# Nanobody mutations at a helical site on a polyketide cyclase

A phenylalanine projects from a helix of this Actinomycetota polyketide cyclase, beside a run of aliphatic side chains and a neighbouring strand bearing tryptophan and arginine. A nanobody was varied against this surface, each design deriving from the best so far, termed the parent sequence. All structures and effects on binding came from computational prediction rather than laboratory testing.

Target: MIEVVREREIEAAPAEVWDVVAAPERAPEWFAFADRVEVLDGEGVGQRQRQHGRWGKRSAEVDREITEYDAPRRYAWRHLAERLDGRPAPVFARTTRFEISLAPHGTGTLVRLRSAQEPASAVKALVMRAFGTRDVASAMDRSLDRLAALFRPA

Starting nanobody: QVQLQESGGGLVQAGGSLRVSCAASGRTSGIAVMAWFRQAPGKEREFLAAMSWGGETKYGDSVRGRFTISRDYAKNSVDLQLDGLRPEDTAVYYCAAAATDDSGSQYDTTFYWGQGTQVTVSS

Predicted starting complex, target first:
């Protein structure tokens, strides 16, 4: 299991933060992994979505399924398929999960982002640790910074 | 782009030790991981050990505690020390390397294989 976790205190109540992070159409406002997220079908747990973004120099699509939807505390998904430049991505992980957790903290919210991946092989695990986890952590930090900026007083 | 050459195989008695080495040449600057595998006649290729450029190691379950992967900076090689050898360790031992291009992305990884070195363990 390869896990990346980043946290940030956000100056907004959990319900206010929830309205941003659990709305796929609002992902471009904060979520550094995605230029766009579209709903394919369904609602709540089991909803299928398509995430569009970039991985390195390549265009990336991720089909994902919502696995947790517990407003205003937890929003999570698993990857169903990954594509680079329209073609199936090289398989590095057998499973990939992403989790957003919100907890009250003072008058604001502690936001936790968690990525969890099961590597497909021992060699791939070492490649992922050498290159992948730093990219994920950086994107999480950028996401949390942008999220915090949405709630900062003008 | 990367060439791998194994050496150090041979015949050894059960309970003995042997060191196999893998020298990398060509465009080696992109190598992120080097690994050892083996293949006995009629069997699938089996993962033994891997080392990342930063020194992190992984071992296969069947060889944990008996085999040790290491780097030899003087010879620019990655070695596998084989201890406590048994007749069932008889196989061709292969070196592999995972290398990325200039992008540094894991998704641009190419895998390279050596031609192998024979290890034979007599009873």
């Amino acid at each position: 299991m390869i896990e990346v976790v980043r946290e940030r205190e956000i100056e907004a109540a959990p319900a206010e933060v929830w309205d941003v992070v659990a709305a796929p159409e609002r992902a471009p406002e904060w979520f550094a992994f995605a230029d766009r997220v579209e709903v394919l079908d369904g609602e709540g747990v089991g909803q299928r979505q398509r995430q569009h973004g970039r991985w390195g120099k390549r265009s990336a699509e991720v089909d994902r399924e919502i696995t947790e939807y517990d407003a205003p505390r937890r929003y999570a998904w698993r990857h169903l398929a990954e594509r680079l430049d329209g073609r199936p991505a090289p398989v590095f992980a057998r499973t990939t999960r992403f989790e957003i957790s919100l907890a009250p903290h003072g008058t604001g919210t502690l936001v936790r982002l968690r990525s969890a991946q099961e590597p497909a092989s021992a060699v791939k695990a070492l490649v992922m640790r050498a290159f992948g986890t730093r990219d994920v952590a950086s994107a999480m930090d950028r996401s949390l910074d942008r999220l915090a900026a949405l709630f900062r007083p003008a | 782009q990367v060439q791998l050459q194994e050496s150090g195989g041979g015949l050894v008695q059960a309970g003995g030790s042997l060191r196999v080495s893998c020298a990398a040449s060509g465009r080696t600057s992109g190598i992120a991981v080097m690994a050892w595998f083996r293949q006995a006649p009629g069997k699938e290729r089996e993962f033994l050990a891997a080392m990342s450029w930063g020194g992190e190691t992984k071992y296969g379950d069947s060889v944990r505690g008996r085999f040790t992967i290491s780097r030899d900076y003087a010879k620019n090689s990655v070695d596998l020390q084989l201890d406590g050898l048994r007749p069932e360790d008889t196989a061709v031992y292969y070196c592999a390397a995972a290398a990325t291009d200039d992008s540094g992305s894991q998704y641009d990884t190419t895998f390279y294989w050596g031609q192998g070195t024979q290890v034979t363990v007599s009873s």

Numbering runs sequentially along each chain rather than following an antibody scheme. Mutations always refer to the binder.

## Tyr107 to Trp

Tyr107, in CDR3, lay against the target's Trp55, Leu84, Pro90 and Phe92. Tryptophan likely made the binder tighter, and this design became the parent sequence. The new ring kept these contacts except Pro90, so its broader face may have covered the hydrophobic patch more effectively.

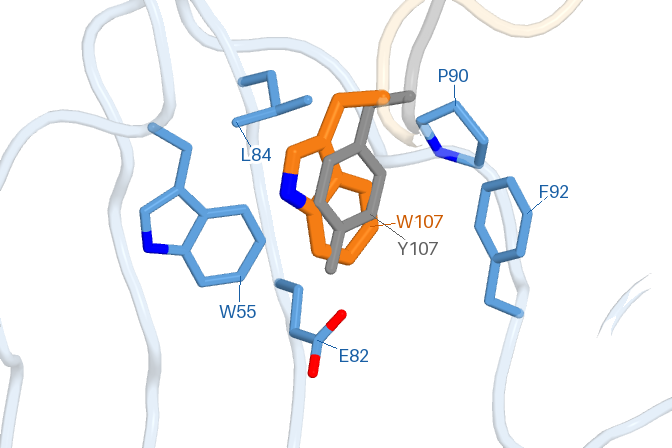
Tyr107 (gray) to Trp (orange), with the target's Trp55, Leu84, Pro90 and Phe92 in blue. Each close-up shows one of several predicted models, with close polar atoms joined by dashes; the description keeps to bonds found in a majority of the models.

## Glu56 to Pro and Trp107 to Thr

Glu56, in CDR2, touched the target's Leu126 and formed a salt bridge with Arg129, while Trp107 met Trp55, Leu84 and Phe92. With both replaced, the binder was predicted to bind far less readily. No reliable pose emerged. Losing the charge, losing the ring or constraining CDR2 with proline could each have been responsible.

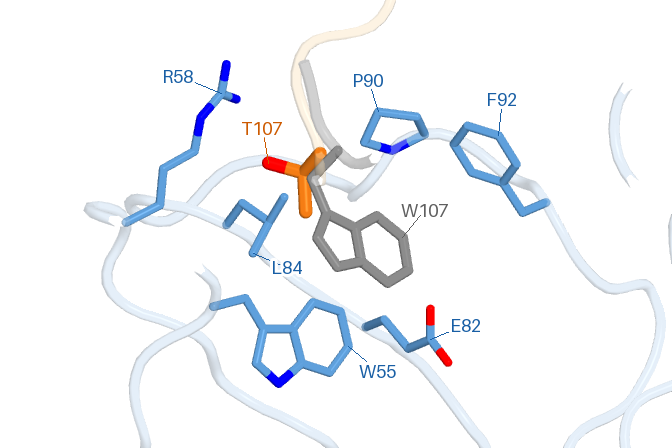
Trp107 to Thr, laid onto the earlier pose, near the target's Trp55, Leu84 and Phe92.

## Thr100 to Glu

Thr100, in CDR3, rested on the target's Phe131. Carrying glutamate, the binder was probably much weaker than the parent sequence. It could not be placed with confidence, perhaps because a carboxylate is costly to bury against an aromatic face.

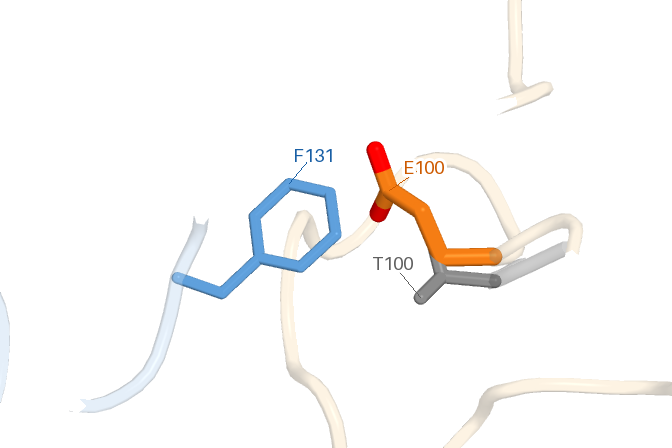
Thr100 to Glu beside the target's Phe131.

## Gln106 to Tyr and Asp108 to Glu

In CDR3, Gln106 touched the target's Phe92, and Asp108 paired with the target's Arg58. Under the double mutation, the modelled interaction was favoured, and both changes were carried forward.

Tyr106 reached Met128 and Gly132 as well as Phe92, while the longer Glu108 kept the salt bridge and also lay along the arginine. Elsewhere, the binder's Lys58 gained the target's Ala125, and Thr109 replaced Trp107 in contacting Phe92. Added packing at either mutated position could explain the gain.

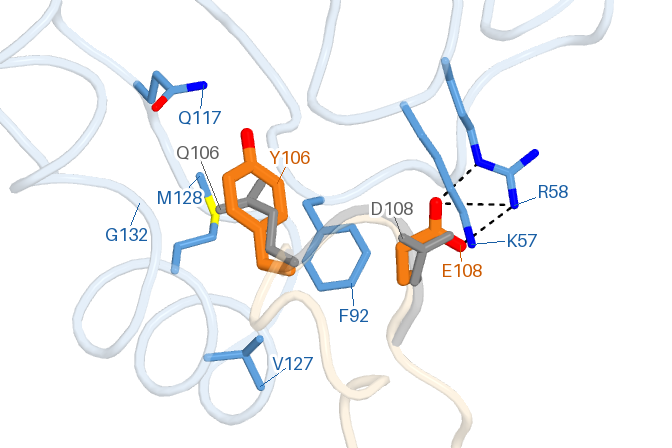
Gln106 to Tyr and Asp108 to Glu, with the target's Arg58, Phe92, Met128 and Gly132.

## Lys58 to Tyr

The binder's Lys58, in CDR2, lay across the target's Ala122, Ala125 and Leu126, close to the like charge of Arg129. According to the model, tyrosine probably lowered affinity sharply.

It kept Leu126 and hydrogen-bonded to Arg129 but left both alanines, and the binder's Phe111 lost the target's Lys124. A flexible chain lying along the helix was apparently worth more than relief of the charge repulsion.

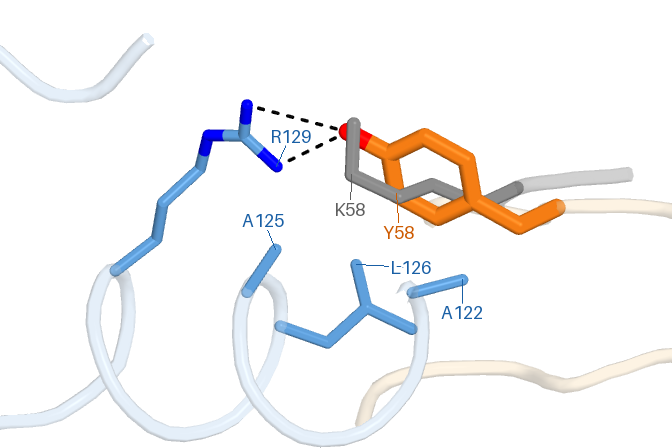
Lys58 to Tyr, with the target's Ala122, Ala125, Leu126 and Arg129.

## Glu56 to Pro and Glu108 to Phe

The binder's Glu56 and Glu108 formed salt bridges with the target's Arg129 and Arg58, respectively. For this variant, predicted affinity fell steeply, and no dependable pose was found. Removing both ion pairs was a plausible cause, although the proline alone might have sufficed.

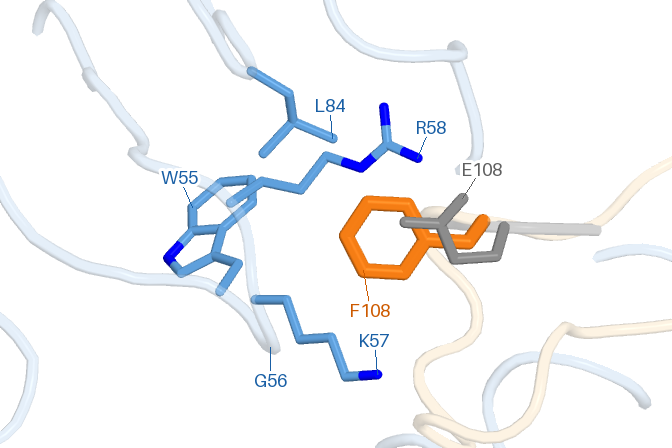
Glu108 to Phe near the target's Trp55, Lys57 and Arg58.

## Thr100 to Val and Thr109 to Ser

These CDR3 threonines contacted the target's Phe131 and Phe92, respectively. The two mutations likely made the binder far looser, and its placement became uncertain. Valine removed a hydroxyl and serine a methyl group, either of which may have supported the loop, but their effects could not be separated.

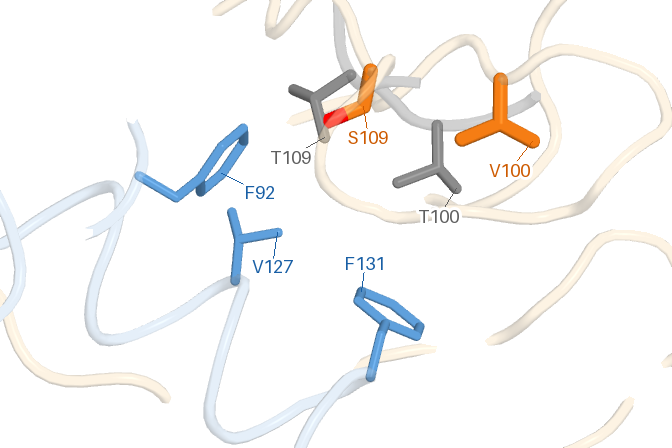
Thr100 to Val and Thr109 to Ser, with the target's Phe92, Val127 and Phe131.

## Met51 to Tyr

Met51, in CDR2, only grazed the target's Leu126. With tyrosine there, the binder was expected to bind less readily. The ring made no closer contact, and the binder's Lys58 lost the target's Ala125, suggesting that the extra bulk disturbed its neighbours.

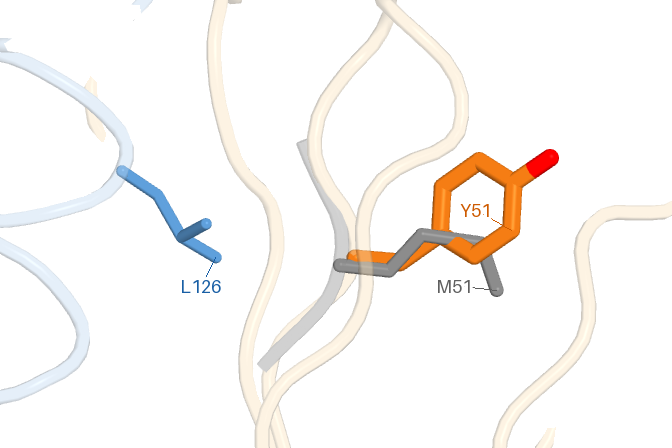
Met51 to Tyr beside the target's Leu126.

## Asp101 to Met and Phe111 to Leu

In CDR3, Asp101 brushed the target's Lys57, and Phe111 packed against Phe92 and Lys124. Carrying both mutations, the binder was probably much weaker than the parent sequence.

Met101 found no stable partner and Leu111 scarcely reached the target's Val123, although Thr109 gained Val127. The cost may have come from thinner packing at position 111 or from losing an acid near a lysine.

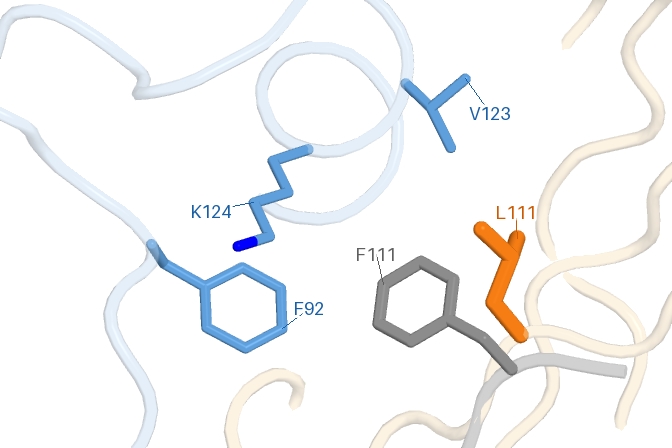
Phe111 to Leu, with the target's Phe92, Val123 and Lys124.

## Ala32 to Val and Trp53 to Arg

Ala32, in CDR1, touched the target's Phe131, whereas Trp53, in CDR2, had no persistent contact. Under this pair of mutations, the computed interaction was favoured, and the design became the parent sequence.

Val32 met both Val127 and Phe131 on the target, and Thr109 also gained Val127, while Arg53 remained unengaged. The binder's Val33, Lys58 and Tyr106 lost Val123, Ala125 and Gly132, respectively. Valine may have filled space beside the helix, but it was not tested alone.

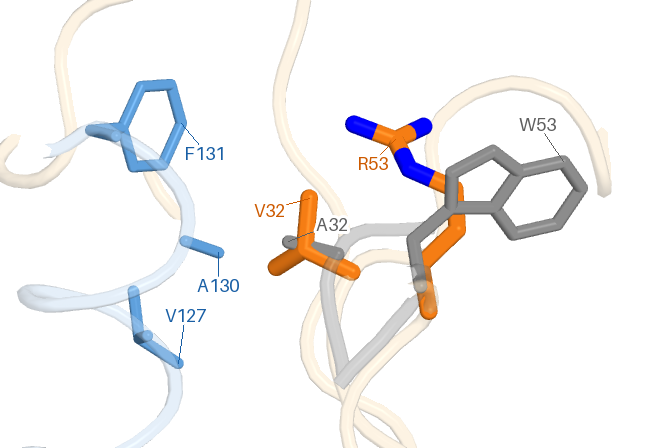
Ala32 to Val and Trp53 to Arg, with the target's Val127, Ala130 and Phe131.

## Gly104 to Asn and Phe111 to Met

Gly104, in CDR3, skimmed the target's Phe131, and Phe111 now contacted Phe92, Val123 and Lys124. In the model, the two mutations probably boosted affinity, and both were retained.

Asn104 lightly touched the target's Phe131, Arg134 and Asp135, while Met111 kept only Val123. These contacts did not readily explain the gain, although unbranched methionine may have settled against the valine more easily than leucine had.

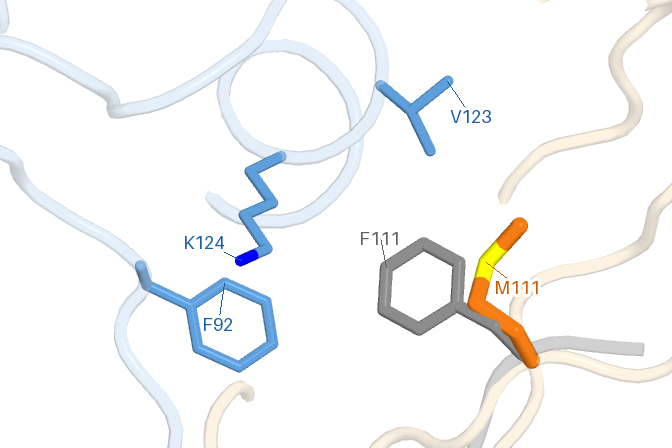
Phe111 to Met, with the target's Phe92, Val123 and Lys124.

## Ala35 to Ser and Thr100 to Ala

Ala35, in CDR1, lay at the margin of the target's Val123, and Thr100 rested on Phe131. Predicted affinity stayed about level, so the parent sequence stood. Both contacts persisted. Position 100 thus seemed to accept a smaller neutral residue, at least alongside Ser35, without needing its hydroxyl.

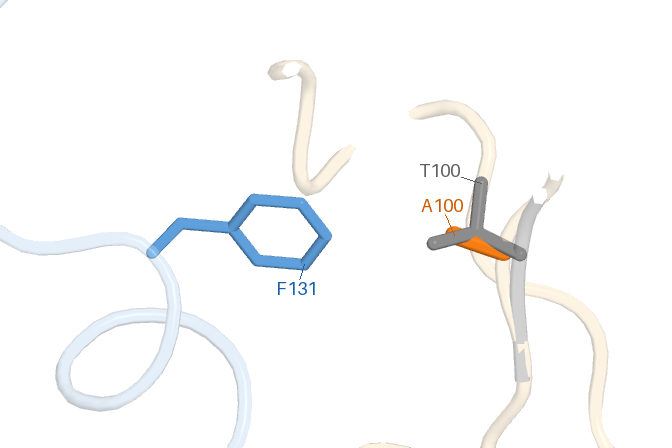
Thr100 to Ala beside the target's Phe131.

## Gly54 to Ser

Gly54, in CDR2, made no lasting contact with the target. Serine likely left the binder neither tighter nor looser, and it was not kept. It too stayed clear of the target, which presumably explained the indifference.

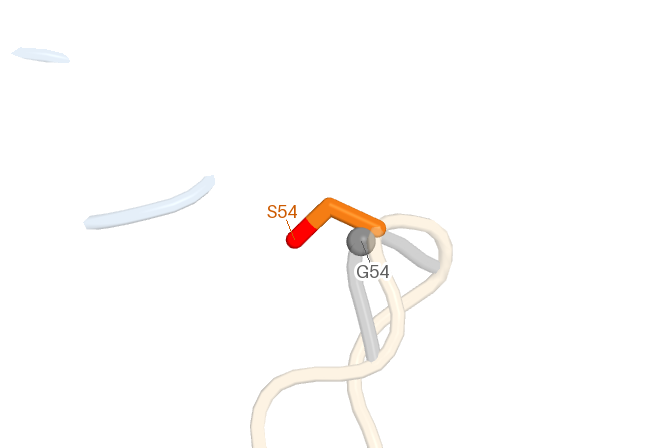
Gly54 to Ser, with no target residue close enough to be drawn.

## Lys58 to Asn

The binder's Lys58 now spanned the target's Ala122 and Leu126. With asparagine, the binder was predicted to bind less readily. Only Leu126 remained in contact, suggesting that the shorter side chain could not reach Ala122, a contact tyrosine had also lost.

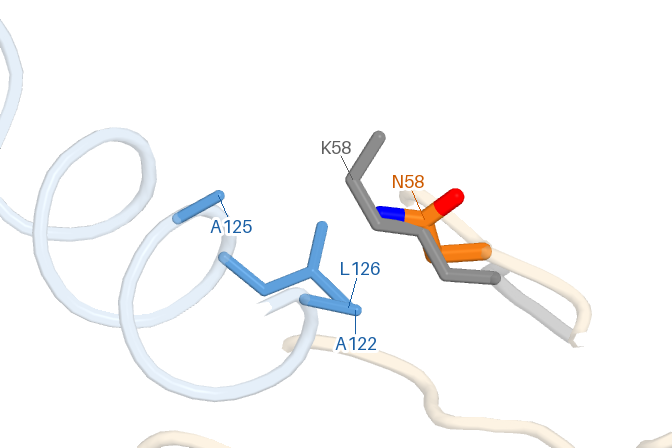
Lys58 to Asn, with the target's Ala122, Ala125 and Leu126.

## Lys58 to Trp and Ser105 to Val

The binder's Lys58 contacted the target's Ala122 and Leu126, while Ser105, in CDR3, brushed Gly56 and Phe131. Carrying both mutations, the binder was probably far weaker than the parent sequence.

Trp58 met the target's Leu126 and Arg129 but left Ala122, and Val105 made only glancing contacts. The binder's Val33, Phe47 and Glu56 lost Val127, Val123 and Leu126, respectively, while Tyr106, Trp107 and Trp113 gained Val127, Pro90 and Val123. The bulky ring may have displaced the binder along the helix, although valine could have contributed.

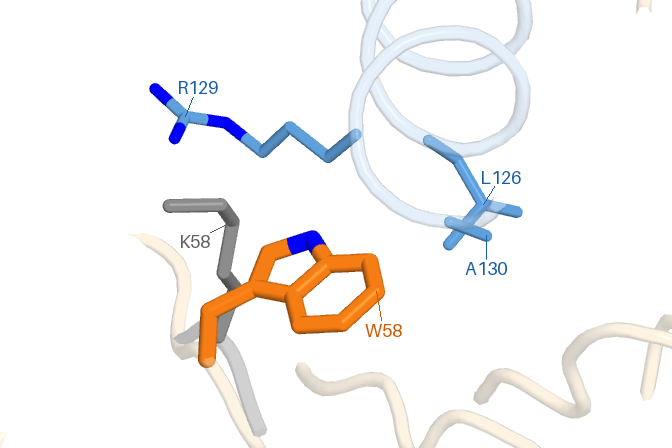
Lys58 to Trp, with the old binder laid onto the new pose, near the target's Leu126, Arg129 and Ala130.

## Ser103 to Asn and Tyr106 to Arg

In CDR3, Ser103 grazed the target's Phe131, and Tyr106 lay among Phe92, Met128 and Phe131. Under these mutations, the modelled interaction was strongly disfavoured.

Asn103 lost its contact, whereas Arg106 retained all of tyrosine's partners. A charge in such hydrophobic surroundings was the likelier liability, though it was not isolated.

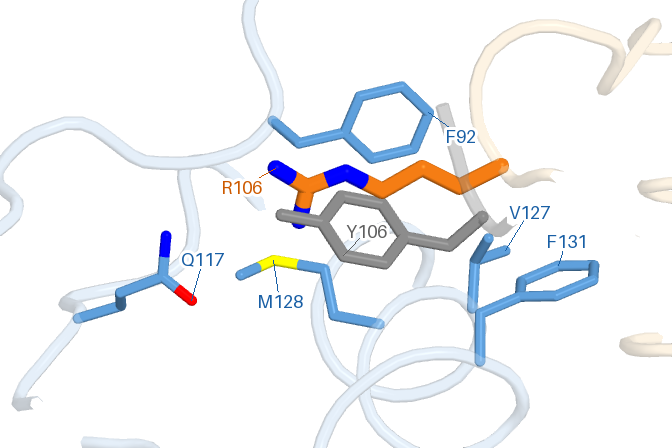
Tyr106 to Arg, with the target's Phe92, Met128 and Phe131.

## Lys58 to Arg and Ser103 to Gly

The binder's Lys58 lay on the target's Ala122 and Leu126, and Ser103 at the edge of Phe131. By prediction, the pair probably did little to affinity, and the parent sequence was kept.

Arginine preserved both helix contacts despite approaching the target's Arg129, and Gly103 still brushed Phe131. A long, flexible, basic side chain again appeared to suit position 58.

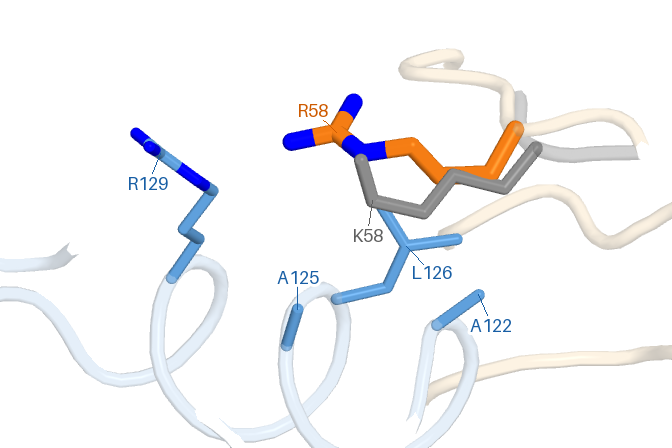
Lys58 to Arg, with the target's Ala122, Ala125, Leu126 and Arg129.

## Ser103 to Ala

Ser103 had only slight contact with the target's Phe131. For the alanine variant, predicted affinity stayed roughly level, and the mutation was not adopted. The light contact persisted, suggesting that the hydroxyl contributed little.

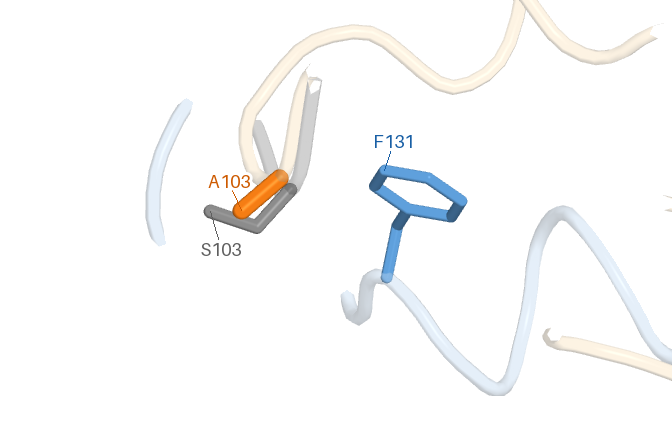
Ser103 to Ala beside the target's Phe131.

## The resulting nanobody and its site

The best design combined Ala32 to Val, Trp53 to Arg, Gly104 to Asn, Gln106 to Tyr, Tyr107 to Trp, Asp108 to Glu and Phe111 to Met. It was predicted to bind far better than the starting nanobody, with a confidently modelled interface.

Final nanobody: QVQLQESGGGLVQAGGSLRVSCAASGRTSGIVVMAWFRQAPGKEREFLAAMSRGGETKYGDSVRGRFTISRDYAKNSVDLQLDGLRPEDTAVYYCAAAATDDSNSYWETTMYWGQGTQVTVSS

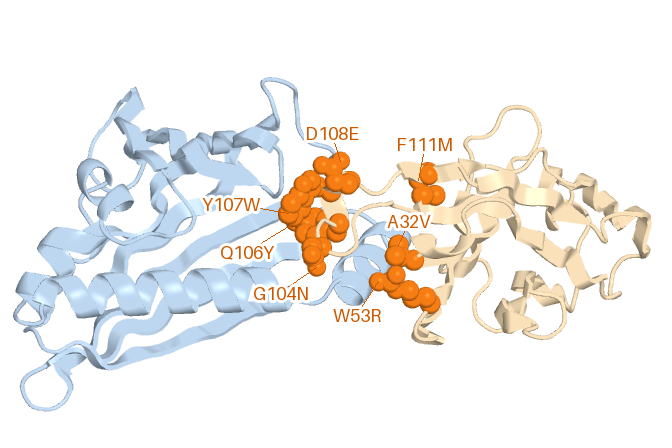
The whole final complex, with the target pale blue, the binder pale orange and side chains that differ from the start as orange spheres.

The predictions favoured hydrophobic cover of the target's helix from Ala122 to Phe131. The binder's Val33, framework Phe37 and Phe47, and Met111 surrounded Val123, while Val32, Thr100 and Thr109 gathered at Phe131. Aromatic residues suited the adjoining surface, with Tyr106 against the target's Phe92, Met128 and Phe131, and Trp107 against Trp55 and Leu84. Acids at binder positions 56 and 108 paired with the target's Arg129 and Arg58, and binder position 58 preferred lysine or arginine reaching both Ala122 and Leu126.

The predictions argued against an acid at binder position 100, tyrosine at 51, and aromatic or short side chains at 58. On the less certain evidence of paired mutations, they also favoured keeping both salt bridges and avoiding proline at 56, threonine at 107, arginine at 106, leucine at 111, and valine at 100 combined with serine at 109.